# Substitutions in a minibinder against 2-dehydropantoate 2-reductase

The surface this binder covers on Thalassomonas 2-dehydropantoate 2-reductase has two parts: helices bearing hydrophobic side chains bordered by charges, and neighboring strands and loops with an exposed phenylalanine. The binder has 80 residues and three helices.

Target sequence: MNIIILGQGAIGLLWYRALQHLAGNSPDIKVKICSRPAQQATRQTFTFTAFSGLSEQRPLMAADNKALNECDHLLACVKSYQVKQALEPVLPHLNADTGIILCHNGMGTLTELPPEITNKRPILTMLTTHGCLRTKSRHIRHTGQGFSDIGLVSGQLTTGQKTGLTETLNFALPQVEWTNNITEKQWRKLAVNCVINPLTALHQLKNGQILTGKFDTQISAILAEICHVAKSQGIELNPAELEQIVRDVAQATANNISSMRCDVLAGKRSEIDYINGYIHRLGQEQQISTPENTLLWQQVSAL

Starting binder: MDDKFEAAELALKMLIGAASNGEVNSKDFEKALERFESYSKDTGLSLAERKERAERYRSIFKSAKKRYGSDAVRRARRDV

Modelled complex:
């Protein structure tokens, strides 16, 4: 199995290191990583620090056009707002049957890709909870073990292809589970993030502060809009269950700053265009009113 | 029915992810785990399967929380 990693952020290098380590003991596994546009042809390295605190240096084995053409799966580990621009240079070199695995927060990146390419190939999503920090340009630390859910969004894979991919990823970086309902899991995660992320970013809150009662009507309205939009896509969500997830997560993480608030504080671009912005765009397309999600999208975008 | 189970499992997975990047209250995690166990009874999973899944989530949470508390991890987070 030939896998190429697209994206040299924390998660991209985590998966690259995990698969490179597996490949050292499994001659049927080959892994390479896409070079950055300004990167020279010279061999590069990165430092990986495991849970144990043990550090190692590993080579970045750059993918050439031949490797891209022979690739079975491309694992795209970039921010949602980078997916299109990261994929555009590599898409012409991929085999027509190469599966693309999208690993990012938010939704709505697939619709920005050329439909003549995406409609005929396997498109997958991976939802991961692994913690990984990039402390410097080529140093990553695996800070927390997590889970990864993987599933098909469009196109087709055989049962053998699904099993082979899932087992390979699970041996490299456990635990990986295949799901036949990855899109429903994406929608539930998106709904929770459409509440916690923009409210904490706009009002400069820790997560628990959204539970003071001040936001209860707004939270219910956000989730009702999301359930209506999701239903237009054949996804049945229950607003009471989504509210329960929001409350559970916000309460248990009460003293944390959300990832969106962290991005805003650091002066970085937020992922709002692919969170509440996706609900806005899909609502416009389906002629469904999303006033609360649209307002949050506009307000966070102006920060 | 399946919606309640899926929601409870998502909450646990989100809390595990948060434990790698911040503080997660252990009492609140155990409440979420109890809700997951309660709803899993309605999915047709055997008692053994329910216990195995719950223990798997608890084990991963404890590991993630332990690693977040290390001085090396805390120093690394300040540099990000």
């Amino acid at each position: 199995m030939n896998i190429i990693i697209l994206g040299q952020g924390a998660i991209g290098l985590l998966w690259y290191r995990a698969l490179q380590h597996l490949a050292g003991n499994s001659p049927d596994i080959k892994v390479k990583i896409c070079s950055r546009p300004a990167q020279q042809a010279t061999r590069q390295t990165f430092t990986f620090t495991a849970f144990s605190g043990l550090s190692e240096q590993r080579p970045l084995m750059a993918a050439d056009n031949k490797a891209l053409n022979e690739c079975d799966h491309l694992l795209a580990c970039v921010k949602s707002y980078q997916v299109k621009q990261a994929l555009e240079p590599v898409l012409p070199h991929l085999n027509a049957d190469t599966g693309i695995i999208l690993c990012h927060n938010g939704m709505g990146t697939l619709t920005e890709l050329p439909p003549e390419i995406t409609n005929k190939r396997p498109i997958l999503t991976m939802l991961t909870t692994h913690g990984c920090l990039r402390t410097k340009s080529r140093h990553i630390r695996h800070t927390g073990q997590g889970f990864s859910d993987i599933g098909l969004v469009s196109g087709q894979l055989t049962t053998g292809q699904k099993t082979g991919l899932t087992e390979t990823l699970n041996f490299a970086l456990p635990q990986v589970e295949w799901t036949n309902n990855i899109t429903e899991k994406q929608w539930r995660k998106l709904a929770v993030n459409c509440v916690i992320n923009p409210l904490t970013a706009l009002h400069q809150l820790k997560n628990g502060q959204i539970l003071t009662g001040k936001f209860d009507t707004q939270i219910s309205a956000i989730l009702a809009e999301i359930c209506h939009v999701a239903k237009s896509q054949g996804i049945e969500l229950n607003p009471a269950e989504l509210e329960q997830i929001v409350r559970d997560v916000a309460q248990a993480t009460a003293n944390n700053i959300s990832s969106m608030r962290c991005d805003v504080l650091a002066g970085k671009r937020s992922e709002i265009d692919y969170i509440n912005g996706y609900i806005h765009r899909l609502g416009q397309e389906q002629q469904i009113s999303t006033p609360e999600n649209t307002l949050l999208w506009q307000q966070v975008s102006a920060l | 029915m399946d919606d309640k189970f899926e929601a409870a499992e998502l909450a646990l997975k989100m809390l595990i992810g948060a434990a790698s990047n911040g503080e997660v209250n252990s009492k609140d995690f155990e409440k979420a785990l109890e809700r997951f166990e309660s709803y899993s009874k309605d999915t047709g999973l055997s008692l053994a399967e329910r216990k195995e899944r719950a223990e798997r989530y608890r084990s991963i949470f404890k590991s993630a929380k332990k690693r977040y508390g290390s001085d090396a991890v805390r120093r690394a987070r300040r540099d990000v």

All structures and binding effects described here are computed rather than measured. Each mutant is compared with the parent sequence, meaning the best design so far. Residues belong to the binder unless labelled as the target's.

## D28L+R77T

Is predicted binding diminished in the D28L+R77T mutant?

Prediction: Yes, greatly. In the parent sequence, D28 in helix 2 rests against target Q251 and A252, and loop residue R77 against target L133. The mutant cannot be placed reliably, so its contacts offer no explanation.

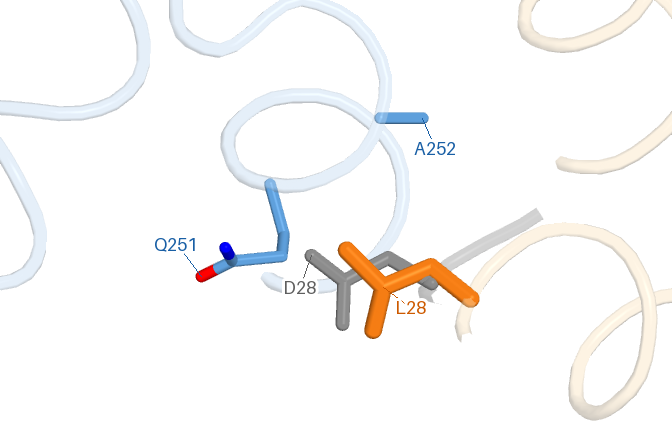
D28L beside target Q251 and A252, with the old side chain gray, the new one orange and target residues blue. Only one of the repeated predictions is pictured each time, with dashes for its possible hydrogen bonds; the text goes by what most predictions agree on, which may be fewer bonds.

## A7S+I60Y

Say we introduce A7S+I60Y. Gain, loss, or no real change in modelled binding?

Prediction: Gain. Position 7 in helix 1 touches target I245 as either residue. In helix 3, I60 meets target F147, while Y60 also reaches target Q145 and G146. The broader ring plausibly helps, though neither substitution is tested alone. Both enter the parent sequence.

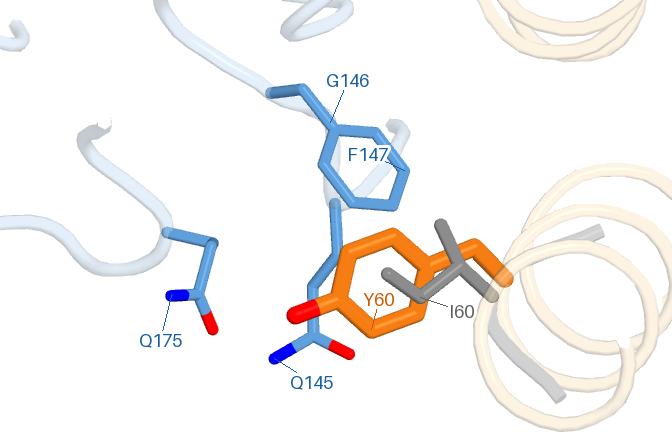
I60Y with target Q145, G146, F147 and Q175.

## A11G+D28E+D71E

Does A11G+D28E+D71E show enhanced predicted affinity over the parent sequence?

Prediction: No, diminished. E28 keeps the neighbors of D28, but G11 loses a faint contact with target D248, and E71 no longer grazes target R141 and T143. Glycine may also destabilize helix 1.

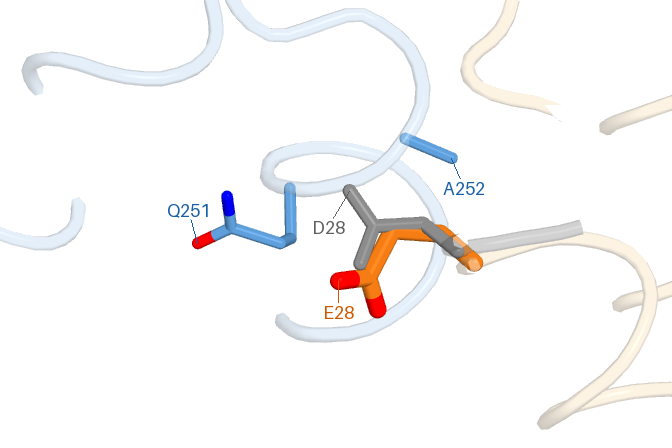
D28E beside target Q251 and A252.

## V24A+R56F+R74K

Is V24A+R56F+R74K predicted to strengthen or weaken binding?

Prediction: Weaken it, substantially. The shortened loop residue 24 only brushes target A252. F56 still lies against target F147 and Q175 but loses arginine's salt bridge to target E177. These losses may outweigh any repulsion relieved as position 74 leaves target R141.

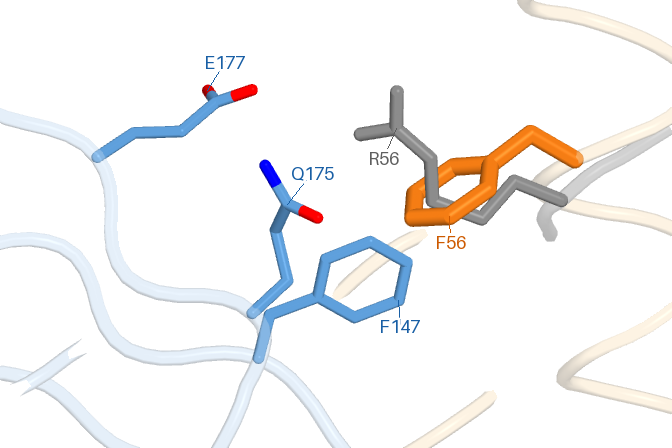
R56F with target F147, Q175 and E177.

## S20N+N25F+R74D

Is computed binding diminished in S20N+N25F+R74D?

Prediction: No, it is about the same. Where S20 skims the surface, N20 hydrogen-bonds to the backbone of target T129 and Q145. F25 preserves a backbone hydrogen bond to target A252, and position 74 leaves target R141. The added bonds bring no evident net benefit, and the parent sequence stays.

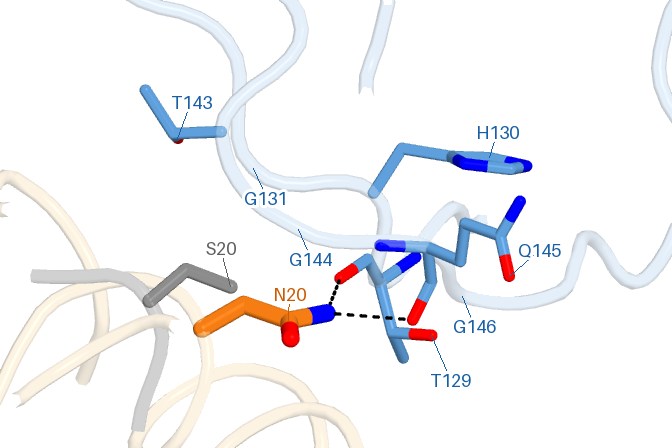
S20N near target T129, G144 and Q145.

## E6D+I16F

Suppose we make E6D+I16F. Gain, loss, or no real change in expected binding?

Prediction: A large loss. E6 in helix 1 forms a salt bridge with target K185, whereas the shorter D6 pairs with target R188. F16 meets target F147 more fully than I16 does, but the binder shifts, separating Y57 from target F147 and R53 from target E177. Either substitution could be responsible.

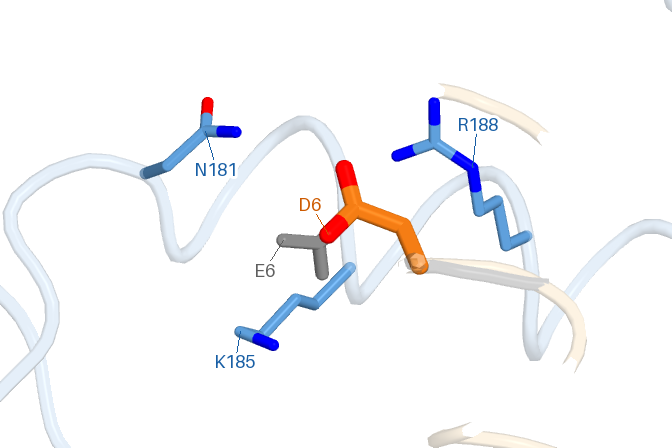
E6D with target N181, K185 and R188.

## E6D+Y57R

Does E6D+Y57R improve on the modelled affinity of the parent sequence?

Prediction: No, it falls sharply. R57 keeps tyrosine's contact with target F147 and adds a salt bridge to target E177. D6 again trades target K185 for R188, now near the like-charged target E184, and the binder shifts. The repetition suggests that glutamate's reach matters.

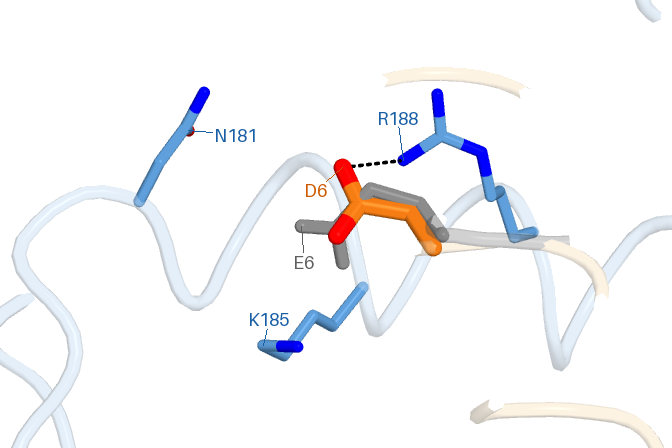
E6D beside target N181, K185 and R188.

## D3Y+K13Y+R35T

Is D3Y+K13Y+R35T expected to strengthen or weaken binding?

Prediction: Weaken it, severely. D3, K13 and R35 form salt bridges with target R188, D149 and D248, respectively. Removing all three charges may explain why no dependable binding arrangement emerges.

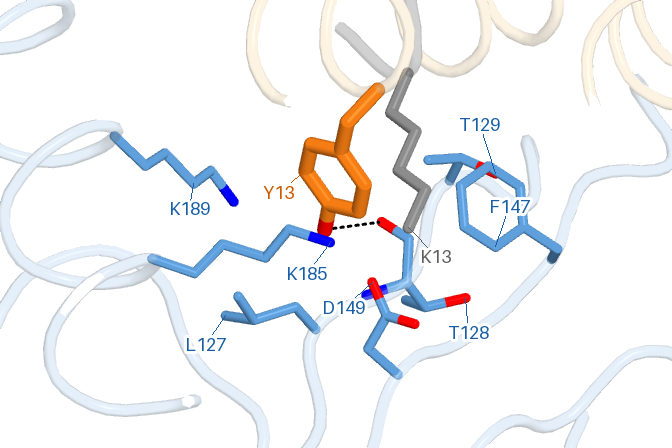
K13Y near target F147, D149 and K185.

## L15F+R56F

Is predicted binding diminished in L15F+R56F?

Prediction: Yes, greatly. L15 in helix 1 nestles against target V249 and A252, where a ring may be too bulky, and F56 cannot reproduce the salt bridge to target E177. The mutant's placement is uncertain, so both explanations are tentative.

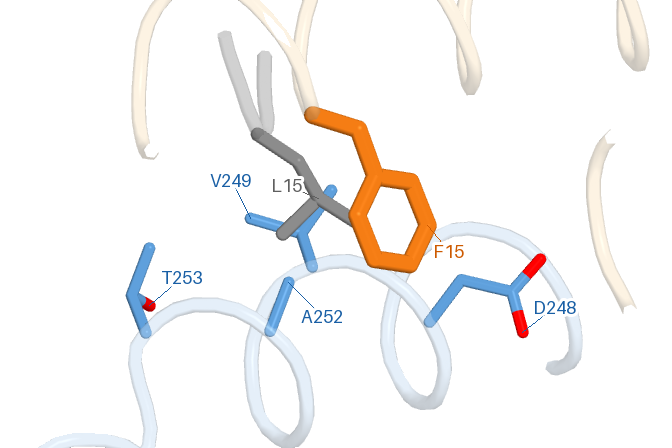
L15F with target D248, V249, A252 and T253.

## E6P+S7E

Say we build in E6P+S7E. Gain, loss, or no real change in computed binding?

Prediction: A large loss. P6 gives up target K185 and R188. Position 7 leaves target I245 for a salt bridge with target R188, while D3 loses its own bridge there and the binder moves. Proline, lacking a backbone amide hydrogen, may distort helix 1.

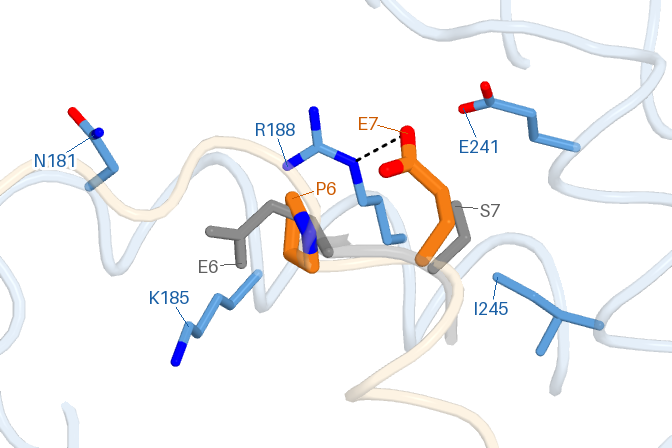
E6P+S7E near target K185, R188 and I245.

## K4R+R35S+Y60H

Does K4R+R35S+Y60H show enhanced predicted affinity?

Prediction: No, diminished. R4 stays against target E241 and adds a backbone hydrogen bond. H60 bonds to the backbone of target Q145 but loses target G146. S35 no longer reaches target Q244 or D248, and the missing salt bridge to the latter is a plausible cost.

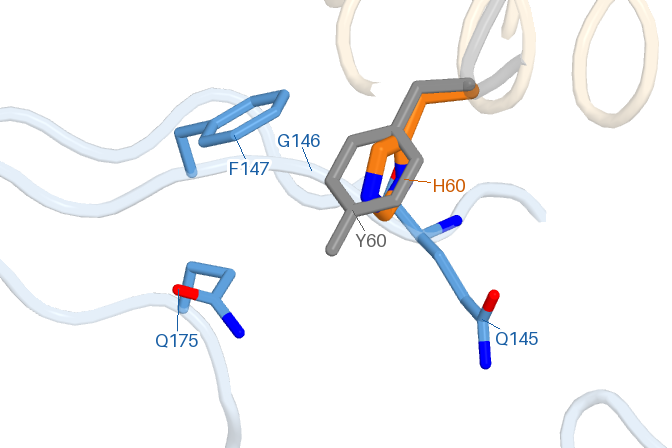
Y60H with target Q145, G146, F147 and Q175.

## D3E+E23G+D28Q

Is D3E+E23G+D28Q predicted to strengthen or weaken binding?

Prediction: Weaken it, considerably. G23 retains the backbone hydrogen bond to target N256, and Q28 the contacts with target Q251 and A252. E3 settles against target L237 and N238, forfeiting aspartate's salt bridge to target R188. That loss, or a more flexible loop at G23, may be the cause.

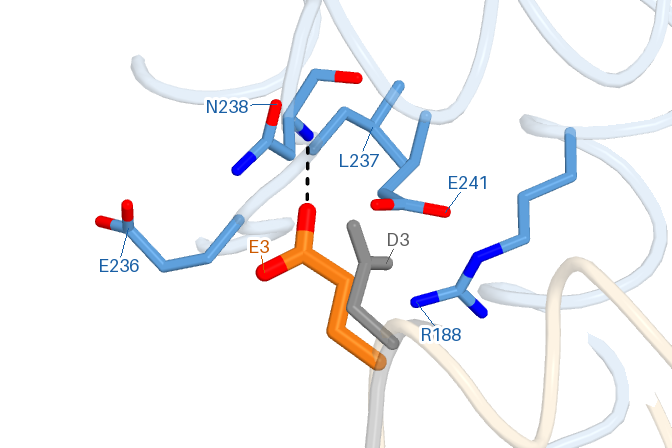
D3E near target R188, L237, N238 and E241.

## E23D+D28V+A64N

Is modelled binding diminished in E23D+D28V+A64N?

Prediction: No, it is enhanced. D23 keeps the backbone bond to target N256. V28 adds target D248 to its neighbors, and probably benefits from carrying no negative charge beside that acid. Where A64 grazes target G144, N64 sits against it and hydrogen-bonds to the backbone of target Q145. All three join the parent sequence, their separate contributions unknown.

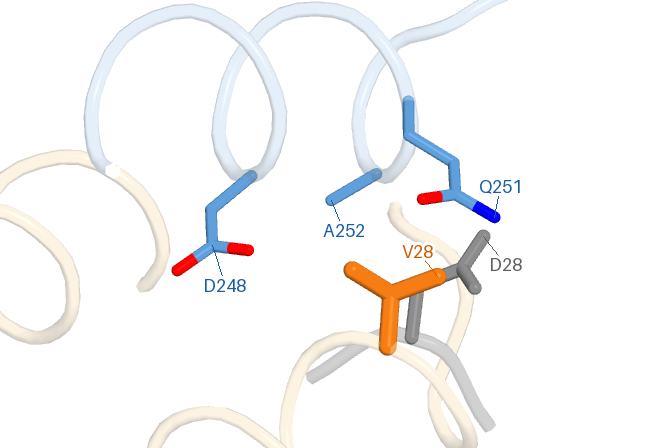
D28V with target D248, Q251 and A252.

## K13E+E52R

Suppose we introduce K13E+E52R. Gain, loss, or no real change in predicted binding?

Prediction: Loss. K13 pairs with target D149, whereas E13 puts a like charge beside it. E13 instead bridges to target K185, apparently at the expense of E6 and E9, which lose their bridges there. Position 52 makes no lasting contact either way.

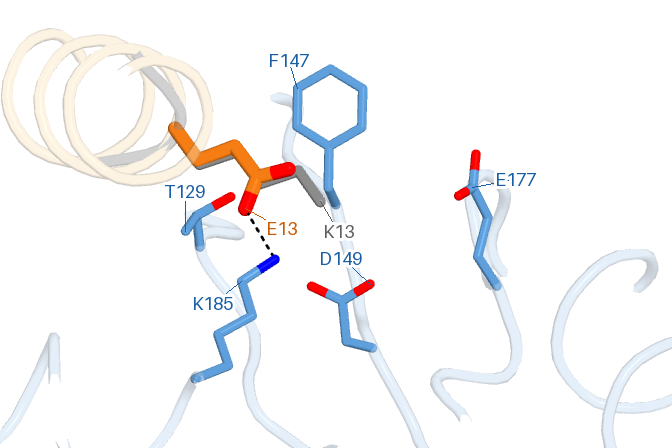
K13E near target F147, D149 and K185.

## What this target wants from a binder

The best design carries A7S+E23D+D28V+I60Y+A64N and is predicted to bind far better than the starting binder.

Final sequence: MDDKFESAELALKMLIGAASNGDVNSKVFEKALERFESYSKDTGLSLAERKERAERYRSYFKSNKKRYGSDAVRRARRDV

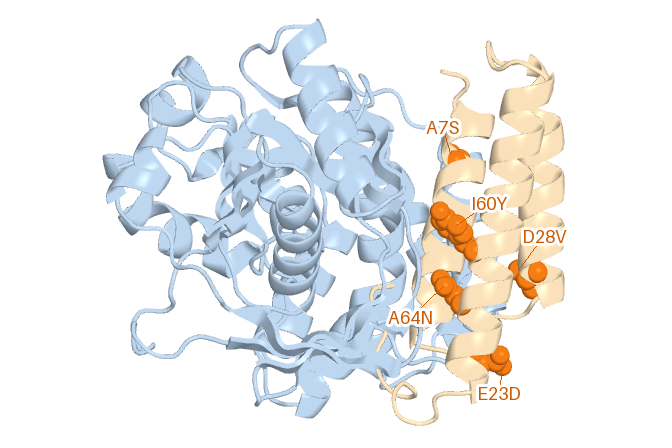
The final complex, with the target pale blue, the binder pale orange and side chains that differ from the start as orange spheres.

Every mutant combines substitutions, so preferences at single positions are inferences. The predictions favor complementary charges: acidic D3, E6 and E9 facing target R188 and K185, and basic K13, R35 and R53 facing target D149, D248 and E177, with arginine also retained at 56.

They favor aliphatic side chains at 10, 14, 15, 24 and 28 against the target's helices, particularly around target V192, V249 and A252. On the strand side, they favor tyrosines at 57 and 60 around target F147, and a hydrogen-bonding asparagine at 64.

The predictions argue against removing or reversing the paired charges, changing the length of the acids at 3 and 6, enlarging L15, shrinking V24, or introducing proline or glycine into helix 1. A new salt bridge alone is a poor guide, since several mutants gain one, lose established contacts and fare worse.